The target is small ribosomal subunit protein uS8: MSMQDPIADMLTRIRNGQAASKVAVSMPSSKLKVAIAKVLKEEGYITGYSVAGDVKPELEIELKYFQGKPVVELIQRVSRPGLRIYKRTTDLPKVMGGLGVAIVSTSKGVMTDRAARKASMGGEIICYVA

The starting antibody Fv, with heavy (H:) and light (L:) chains each numbered sequentially, is: VH: QITLKESGPTLVKPTQTLTLTCTFSGFSSSSEESDDSWIRQPPGKALEWLASIDHDDDKRNNPSLKSRLTVTKDTSKNQVVLTMTNMDPVDTATYYCARMTHTKERSSFRSVWGQGTLVTVSS VL: DIQMTQSPSSLSTSVGDRVTITCRASQGIYALLAWYQQKPGKAPKLLIYAATKLLSGVASRFSGSGSGTDFTFTISSLQPEDVATYFCQQLDSNSYTFGQGTKLEIK

Computed backbone of the complex, before any changes:
Amino acid sequence: MSMQDPIADMLTRIRNGQAASKVAVSMPSSKLKVAIAKVLKEEGYITGYSVAGDVKPELEIELKYFQGKPVVELIQRVSRPGLRIYKRTTDLPKVMGGLGVAIVSTSKGVMTDRAARKASMGGEIICYVA
Amino acid sequence: QITLKESGPTLVKPTQTLTLTCTFSGFSSSSEESDDSWIRQPPGKALEWLASIDHDDDKRNNPSLKSRLTVTKDTSKNQVVLTMTNMDPVDTATYYCARMTHTKERSSFRSVWGQGTLVTVSS
Amino acid sequence: DIQMTQSPSSLSTSVGDRVTITCRASQGIYALLAWYQQKPGKAPKLLIYAATKLLSGVASRFSGSGSGTDFTFTISSLQPEDVATYFCQQLDSNSYTFGQGTKLEIK
Repeated sequence: MSMQDPIADMLTRIRNGQAASKVAVSMPSSKLKVAIAKVLKEEGYITGYSVAGDVKPELEIELKYFQGKPVVELIQRVSRPGLRIYKRTTDLPKVMGGLGVAIVSTSKGVMTDRAARKASMGGEIICYVA
Repeated sequence: QITLKESGPTLVKPTQTLTLTCTFSGFSSSSEESDDSWIRQPPGKALEWLASIDHDDDKRNNPSLKSRLTVTKDTSKNQVVLTMTNMDPVDTATYYCARMTHTKERSSFRSVWGQGTLVTVSS
Repeated sequence: DIQMTQSPSSLSTSVGDRVTITCRASQGIYALLAWYQQKPGKAPKLLIYAATKLLSGVASRFSGSGSGTDFTFTISSLQPEDVATYFCQQLDSNSYTFGQGTKLEIK
């Protein structure tokens, strides 16, 4: 658990929380998790997020539904600690014809594949969301 | 309801350039995100994706054909245009245009296809 | 390119029977797979996306499962109107490759 992929854990909590129709899910906060949550919020996949606590901050993610159905229909870890996946700008994936997103970690921060292409940047493919 | 219709020549000689137009009618609001594709199907064979262009004018071509393909969009005419150079009899197929869309709220996903147009390449 | 291999290439069975069609990707594609139905003389119709998600208006007898390389499309109880050719499509690579199709007929 602690030696495993904390980002895969984050994505699994989101997926399971939606399957159980939860209002929100919580996890230990990290800069990378917050950056991913920011992209998810900006792209309309979650309602919001917040960080609370001084010593051991917790990240809370407010899950999003429309007419009782989860808005996130696919959320999938791509790069993993045992097998990192990096792509050049020209090789950045386009998820479901652009109707989904790839979340990319670049030297200028965490962003969507679309934003990374506009900035002419490649990076590590963190996850797909659709 | 949105509908798609392919138009262009049905007979093309080898080496000529094919230009096909997909015309969209019955438009919904501009708040939707979309991706428009050209797909072909030789008689009795599998579907083959050719090219796509999305609502932000981001384009992709099938790598095996990319030098032959150009896709463009004319929003003022509600059209997406495919140009395919150096046609050969093996390119004889039914050509379809298709649109995939979802709302910005990510609440629904739709896929709509045109009826297709058969293009025959022969001398 | 990611190759998609469908099995079987054709199938003939009876109304009410369970139908299973498989699709295998030459490399992992996560859950980025779609299933289409194409009736003779008609354009394909998307039934399932993201391997398991039915489009609105698609009958509940249709289902999809799988992730990674192995995917299954199921019709729980075959109806006469389900006579068609079925295709899978991977949506993970820039080539968006289709399977070769499975022709479904009724005995």

Every structure and outcome here reflects a computed view of the interface, and none comes from an experiment.

## Design 1: H:H55 and H:E105

The substitutions are H:H55→F in CDR-H2 and H:E105→D in CDR-H3. In the starting Fv, the histidine only grazes target R114, and the glutamate makes marginal contact with target K64 and V71.

The design ranks better than the start and becomes the parent. H:F55 lies against target R114, and H:D105 forms a backbone hydrogen bond with target K64. Hydrogen bonds from H:H102 to the target L99 backbone and from L:Y49 to target E73 are lost. The phenyl ring may offer arginine a broader surface, and the shorter acid may seat its loop better, but the two effects cannot be separated.

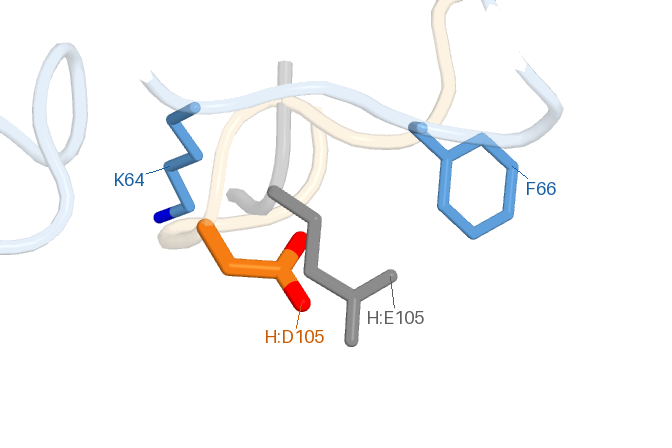
H:E105→D beside target K64 and F66, with the old side chain in gray, the new one in orange and target residues in blue. Only one of the repeated predictions is pictured each time, with dashes for its possible hydrogen bonds; the text goes by what most predictions agree on, which may be fewer bonds.

## Design 2: H:S34 and L:S93

H:S34→V in CDR-H1 is paired with L:S93→G in CDR-L3. Neither serine is in consistent contact with the target.

Predicted affinity is lower, so the parent stays. The new residues make no stable contact either, which leaves the decline unexplained. A branched valine or a flexible glycine could alter loop shape.

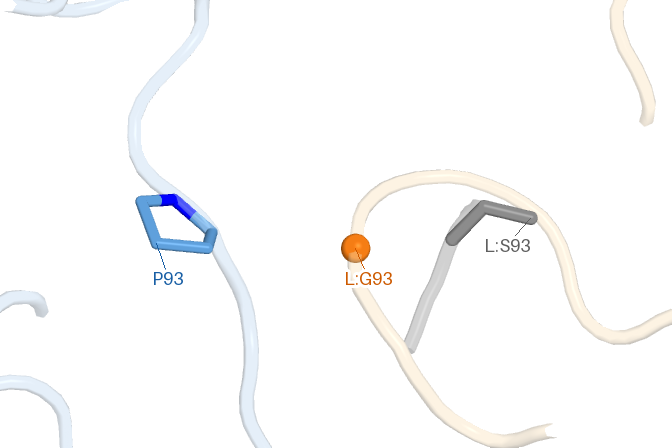
L:S93→G near target P93.

## Design 3: H:R106 and H:S107

H:R106→K and H:S107→A change neighbors in CDR-H3. The arginine forms a salt bridge with target E43, hydrogen bonds to target Y45 and the backbones of E43 and L99, and rests against target G44, Y45 and V71. The serine touches target F66.

This design is expected to be a weaker binder and is set aside. H:K106 keeps the bond to the target E43 backbone and the packing against Y45 and V71, but loses the salt bridge and the other hydrogen bonds. H:A107 still meets target F66, and H:R60 gains a hydrogen bond to the target L92 backbone. Lysine is the likelier cause: it preserves the charge, but its amine cannot span as many partners as a guanidinium group.

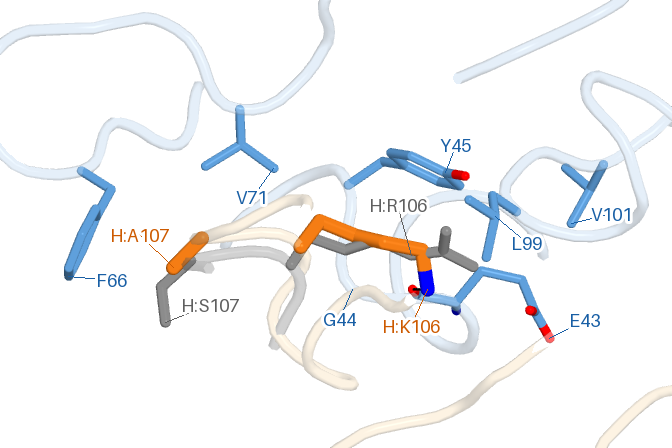
H:R106→K and H:S107→A among target E43, Y45, F66, V71 and L99.

## Design 4: L:Y30 and L:L91

This design makes L:Y30→H in CDR-L1 and L:L91→F in CDR-L3. The tyrosine lies against target Q76 and Y128, while the leucine holds target M96 through packing and a hydrogen bond between backbones.

It ranks lower than the parent, and neither substitution is kept. L:H30 retains the tyrosine's partners and adds target V78. L:F91 still touches target M96 but loses the hydrogen bond. Elsewhere, H:D54 gains packing with target K94, and L:A31 a backbone hydrogen bond with target Q76. The bulkier phenylalanine may push the backbones apart, though the smaller ring at L:30 could also cost something.

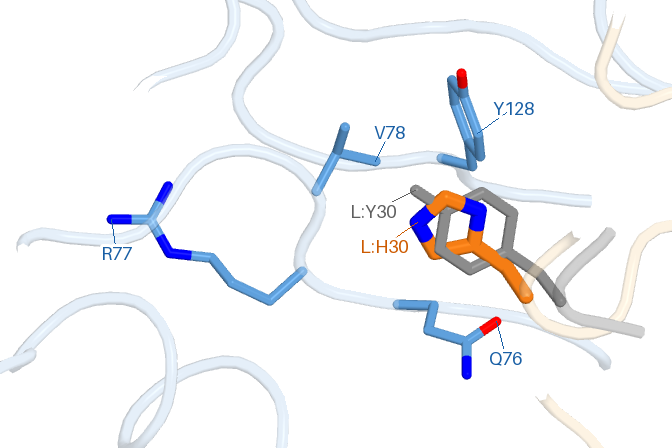
L:Y30→H with target Q76, R77, V78 and Y128.

## Design 5: H:R106 and L:Y30

H:R106→W replaces the arginine that links target E43, Y45 and L99, and L:Y30→R replaces the ring beside target Q76 and Y128.

Predicted affinity is far lower, and the parent stands. The model cannot place this design reliably, so no new contacts can be read. Tryptophan lacks arginine's charge and most of its hydrogen bond donors, which plausibly removes an anchor, but L:R30 may share the blame.

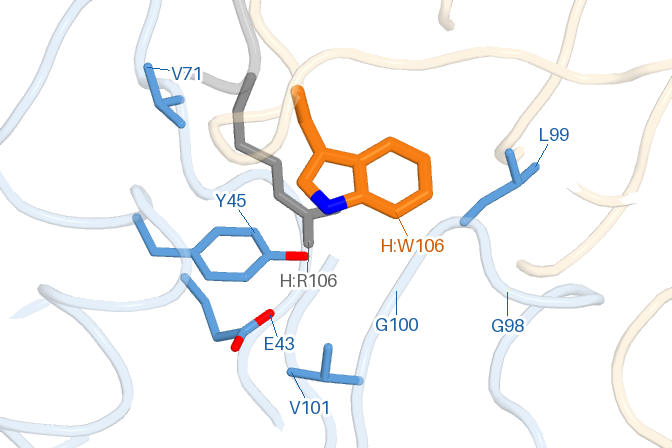
H:R106→W with target E43, Y45, V71 and L99.

## Design 6: H:S107 and L:L32

Here H:S107→K accompanies L:L32→H in CDR-L1. The serine sits against target F66, and the leucine against a hydrophobic patch of target L74, M96 and Y128.

The ranking is essentially unchanged, and the parent is retained. H:K107 stays on target F66, perhaps through its aliphatic stem. L:H32 keeps target M96 and Y128 and trades L74 for V95. Both sites seem to tolerate these side chains, unless opposite effects cancel.

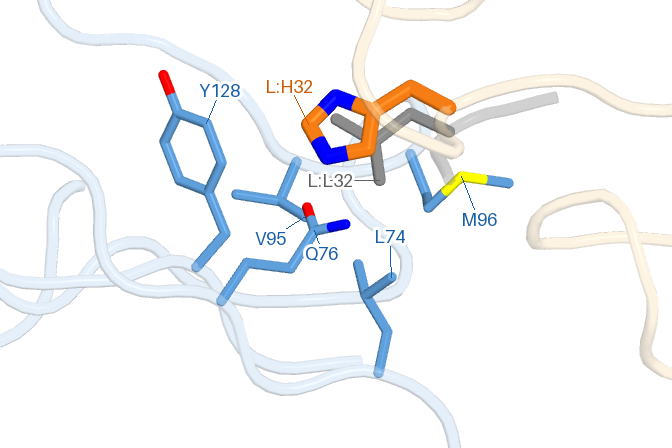
L:L32→H amid target L74, Q76, V95, M96 and Y128.

## Design 7: H:K104 and H:R106

Both H:K104→I and H:R106→F fall in CDR-H3. The lysine just brushes target E43 and G44, next to the arginine's polar network with target E43, Y45 and L99.

The design ranks worse and is dropped. H:I104 has no lasting contact, and H:F106 only skims target E43 and V71. H:D105 loses its bond to target K64 and leans on F66, while H:H102 regains its bond to the target L99 backbone. As with lysine and tryptophan, the probable problem is that phenylalanine cannot reproduce arginine's network, although the isoleucine may contribute.

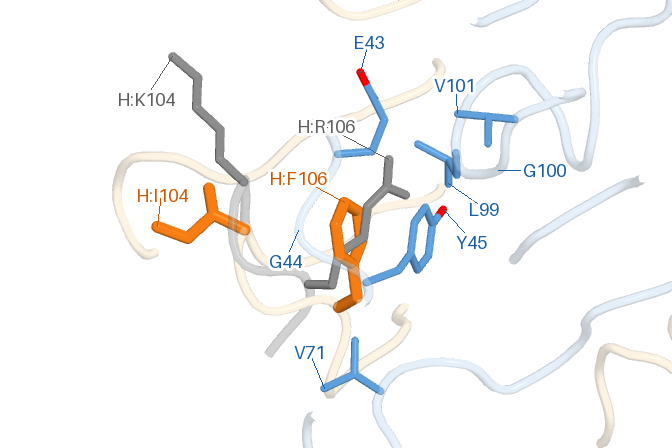
H:R106→F and H:K104→I near target E43, G44, Y45, V71 and L99.

## Design 8: H:S107 and L:K53

H:S107→V is combined with L:K53→Y in CDR-L2. In the parent, the serine contacts target F66 and the lysine lies along target E73.

Predicted affinity is about the same, so neither is carried forward. H:V107 keeps target F66, and L:Y53 reaches target K69 as well as E73, but H:R106 loses its packing against target V71. Small gains and losses may balance.

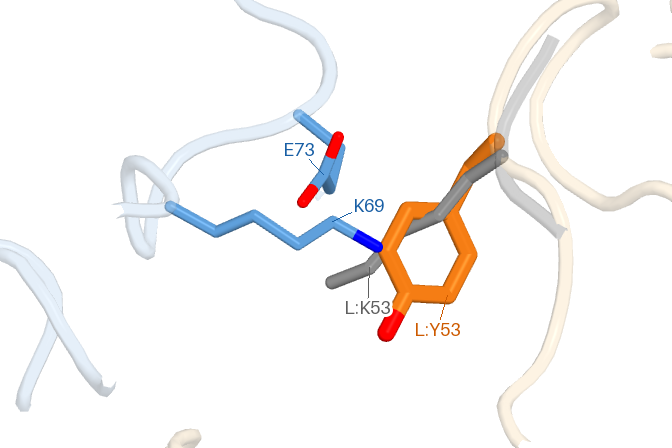
L:K53→Y beside target K69 and E73.

## Design 9: H:K104 and L:L32

The substitutions are H:K104→N and L:L32→Y. The lysine sits at the fringe of target E43 and G44, and the leucine covers target L74, M96 and Y128.

This design is expected to be a much weaker binder, and the parent remains. H:N104 keeps the same glancing contacts, and L:Y32 adds target V95 to the leucine's partners. H:E33 gains a salt bridge with target R114 but also approaches the like charge of target E43. These contacts do not explain so large a drop. Burial of the tyrosine hydroxyl or loss of positive charge near target E43 might be responsible.

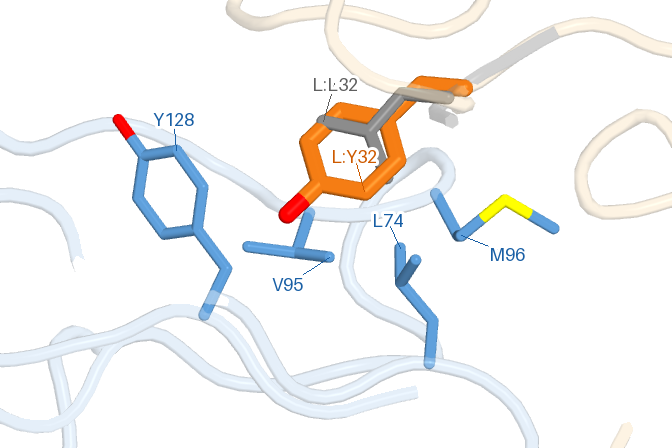
L:L32→Y with target L74, V95, M96 and Y128.

## Design 10: H:D35 and L:L32

H:D35→G in CDR-H1 replaces an aspartate that forms a salt bridge with target K94. L:L32→F changes the leucine on target L74, M96 and Y128.

The design ranks about level with the parent and is not adopted. H:G35 has no persistent contact, while L:F32 touches the same residues as the tyrosine did. The salt bridge may be dispensable, or added packing may offset its loss. Ring size alone seems unlikely to explain design 9.

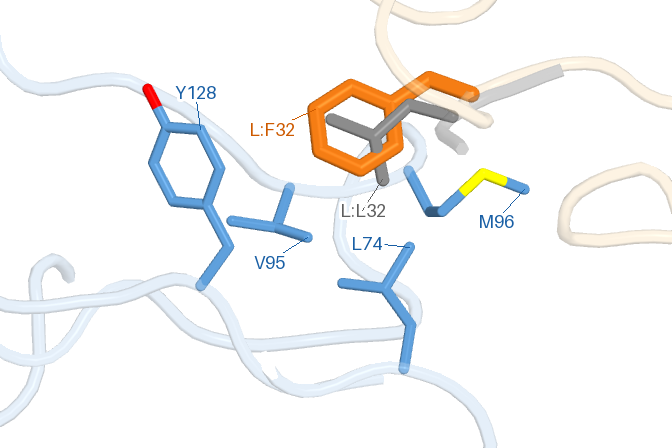
L:L32→F against target L74, V95, M96 and Y128.

## Design 11: H:R60 and H:D105

H:R60→W in CDR-H2 comes with H:D105→T. The arginine lies against target K94 despite their shared positive charge, and the aspartate has a backbone hydrogen bond with target K64.

The pair ranks lower, leaving the parent in place. H:W60 still contacts target K94, now without the repulsion, and H:T105 keeps the backbone bond. The contacts give no clear reason for the loss. Arginine may help organize the nearby CDR-H2 aspartates, or branched threonine may suit CDR-H3 poorly.

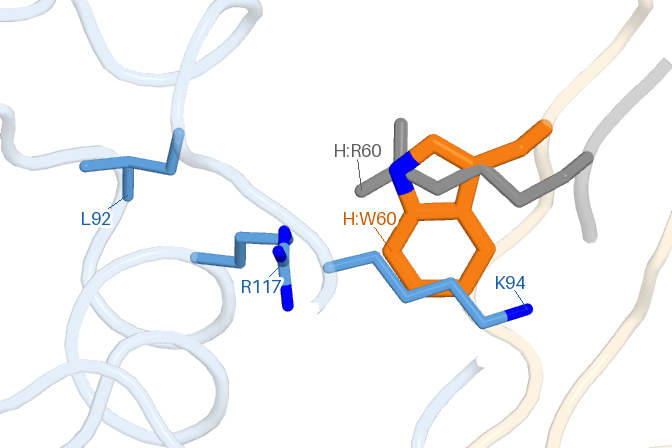
H:R60→W near target L92, K94 and R117.

## Design 12: H:H102 and L:Y96

This design makes H:H102→M in CDR-H3 and L:Y96→S in CDR-L3. The histidine rests on target L99, and the tyrosine hydrogen bonds to the target K94 backbone.

Predicted affinity is higher, and this becomes the parent. H:M102 stays on target L99. L:S96 makes no regular target contact, but L:N94 takes over the bond to the target K94 backbone. Flexible, nonpolar methionine probably suits the target leucine better, and the small serine may give CDR-L3 room to settle.

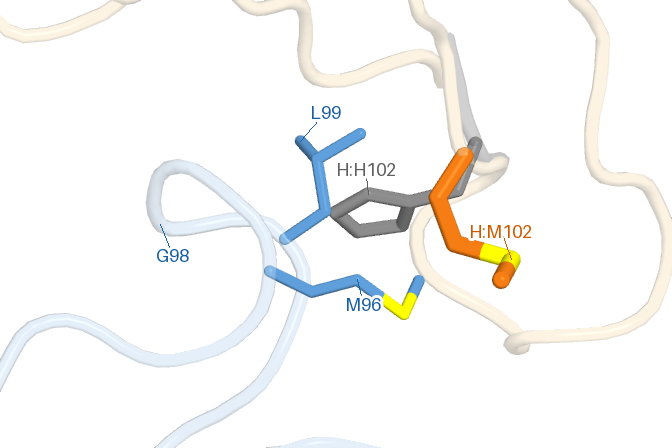
H:H102→M beside target M96, G98 and L99.

## Design 13: H:M102 and H:S107

H:M102→H restores histidine where methionine meets target L99, and H:S107→A trims the serine at target F66.

The design ranks worse, so the parent is kept. H:H102 touches target L99 and hydrogen bonds to its backbone, and H:A107 stays on target F66. However, H:F109 leaves target M96, L:L32 leaves target L74, and L:N94 loses its bond to target K94. This suggests that nonpolar fit at H:102 matters more than a hydrogen bond, though H:A107, also present in design 3, could carry its own cost.

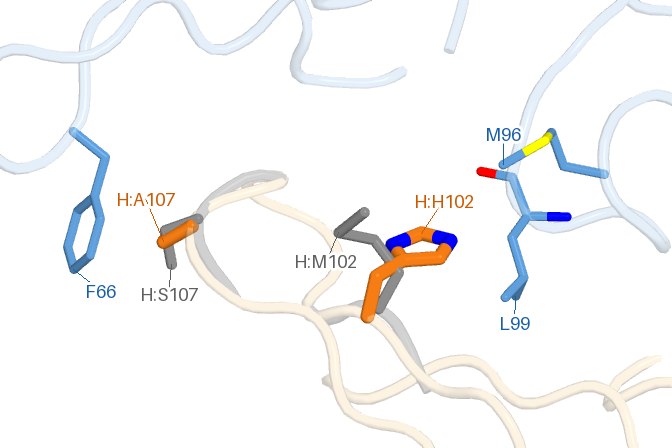
H:M102→H and H:S107→A with target F66, M96 and L99.

## Design 14: L:D92 and L:S93

L:D92→L and L:S93→G are adjacent in CDR-L3. The aspartate has only faint contact with target K94 and Y128, as does the serine with K94.

The design is expected to be a stronger binder, and both substitutions are kept. L:L92 packs against target Y128, and L:G93 hydrogen bonds to target K94 backbone to backbone, replacing the bond from L:N94. Leucine likely suits the aromatic surface better than aspartate. Glycine made no such bond in design 2, so any benefit may depend on the surrounding loop.

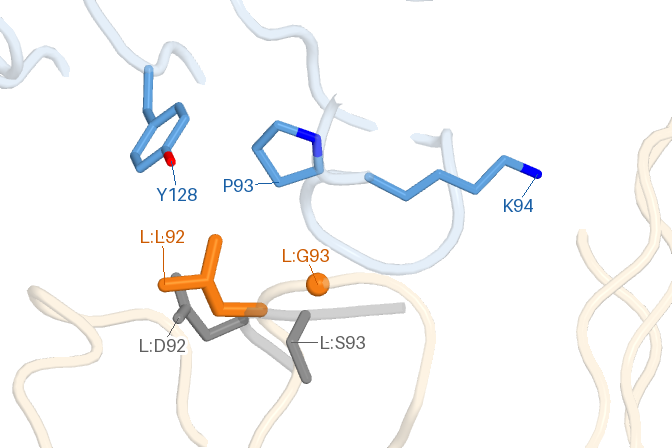
L:D92→L and L:S93→G near target P93, K94 and Y128.

## The resulting Fv

Design 14 is the best overall, ranking far better than the start with a confidently predicted interface. It carries H:H55→F, H:H102→M, H:E105→D, L:D92→L, L:S93→G and L:Y96→S, all introduced in pairs, so their individual contributions remain uncertain.

Its sequence is: VH: QITLKESGPTLVKPTQTLTLTCTFSGFSSSSEESDDSWIRQPPGKALEWLASIDFDDDKRNNPSLKSRLTVTKDTSKNQVVLTMTNMDPVDTATYYCARMTMTKDRSSFRSVWGQGTLVTVSS VL: DIQMTQSPSSLSTSVGDRVTITCRASQGIYALLAWYQQKPGKAPKLLIYAATKLLSGVASRFSGSGSGTDFTFTISSLQPEDVATYFCQQLLGNSSTFGQGTKLEIK

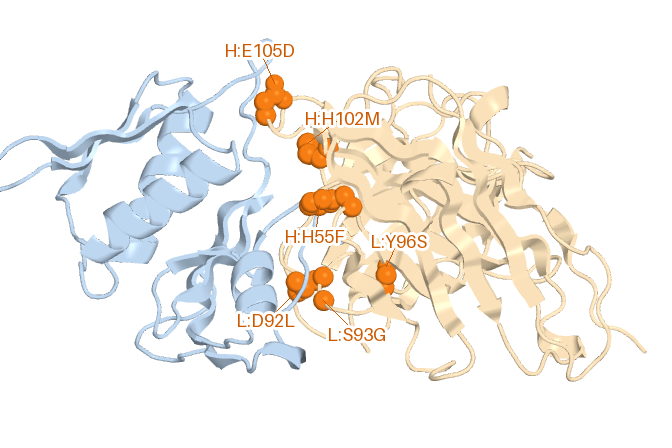
The whole final complex, with the target in pale blue, the binder in pale orange and side chains that differ from the start as orange spheres.

## What uS8 wants from a binder

The predictions favor arginine at H:106, where it joins target E43, Y45 and the L99 backbone. Aspartates H:D54, H:D56 and H:D58, never varied here, complement the basic patch of target K94, R114, R117 and K118, with aromatic H:F55 against R114.

Nonpolar side chains are favored over the hydrophobic surface: H:M100 and H:M102 on target L99, H:F109 and L:L91 on target M96, and L:L92 on target Y128. CDR-L3 also bonds to the backbones of target K94 and M96, and the best design has small residues at L:93 and L:96.

There appears to be some latitude at H:35 and L:53, for lysine or valine at H:107, and for histidine or phenylalanine at L:32. The predictions argue most consistently against replacing H:R106, even with lysine. More tentatively, they disfavor replacing H:K104 or L:Y30, and introducing H:V34, H:W60, H:T105, H:A107, L:Y32 or L:F91, each seen only alongside another substitution.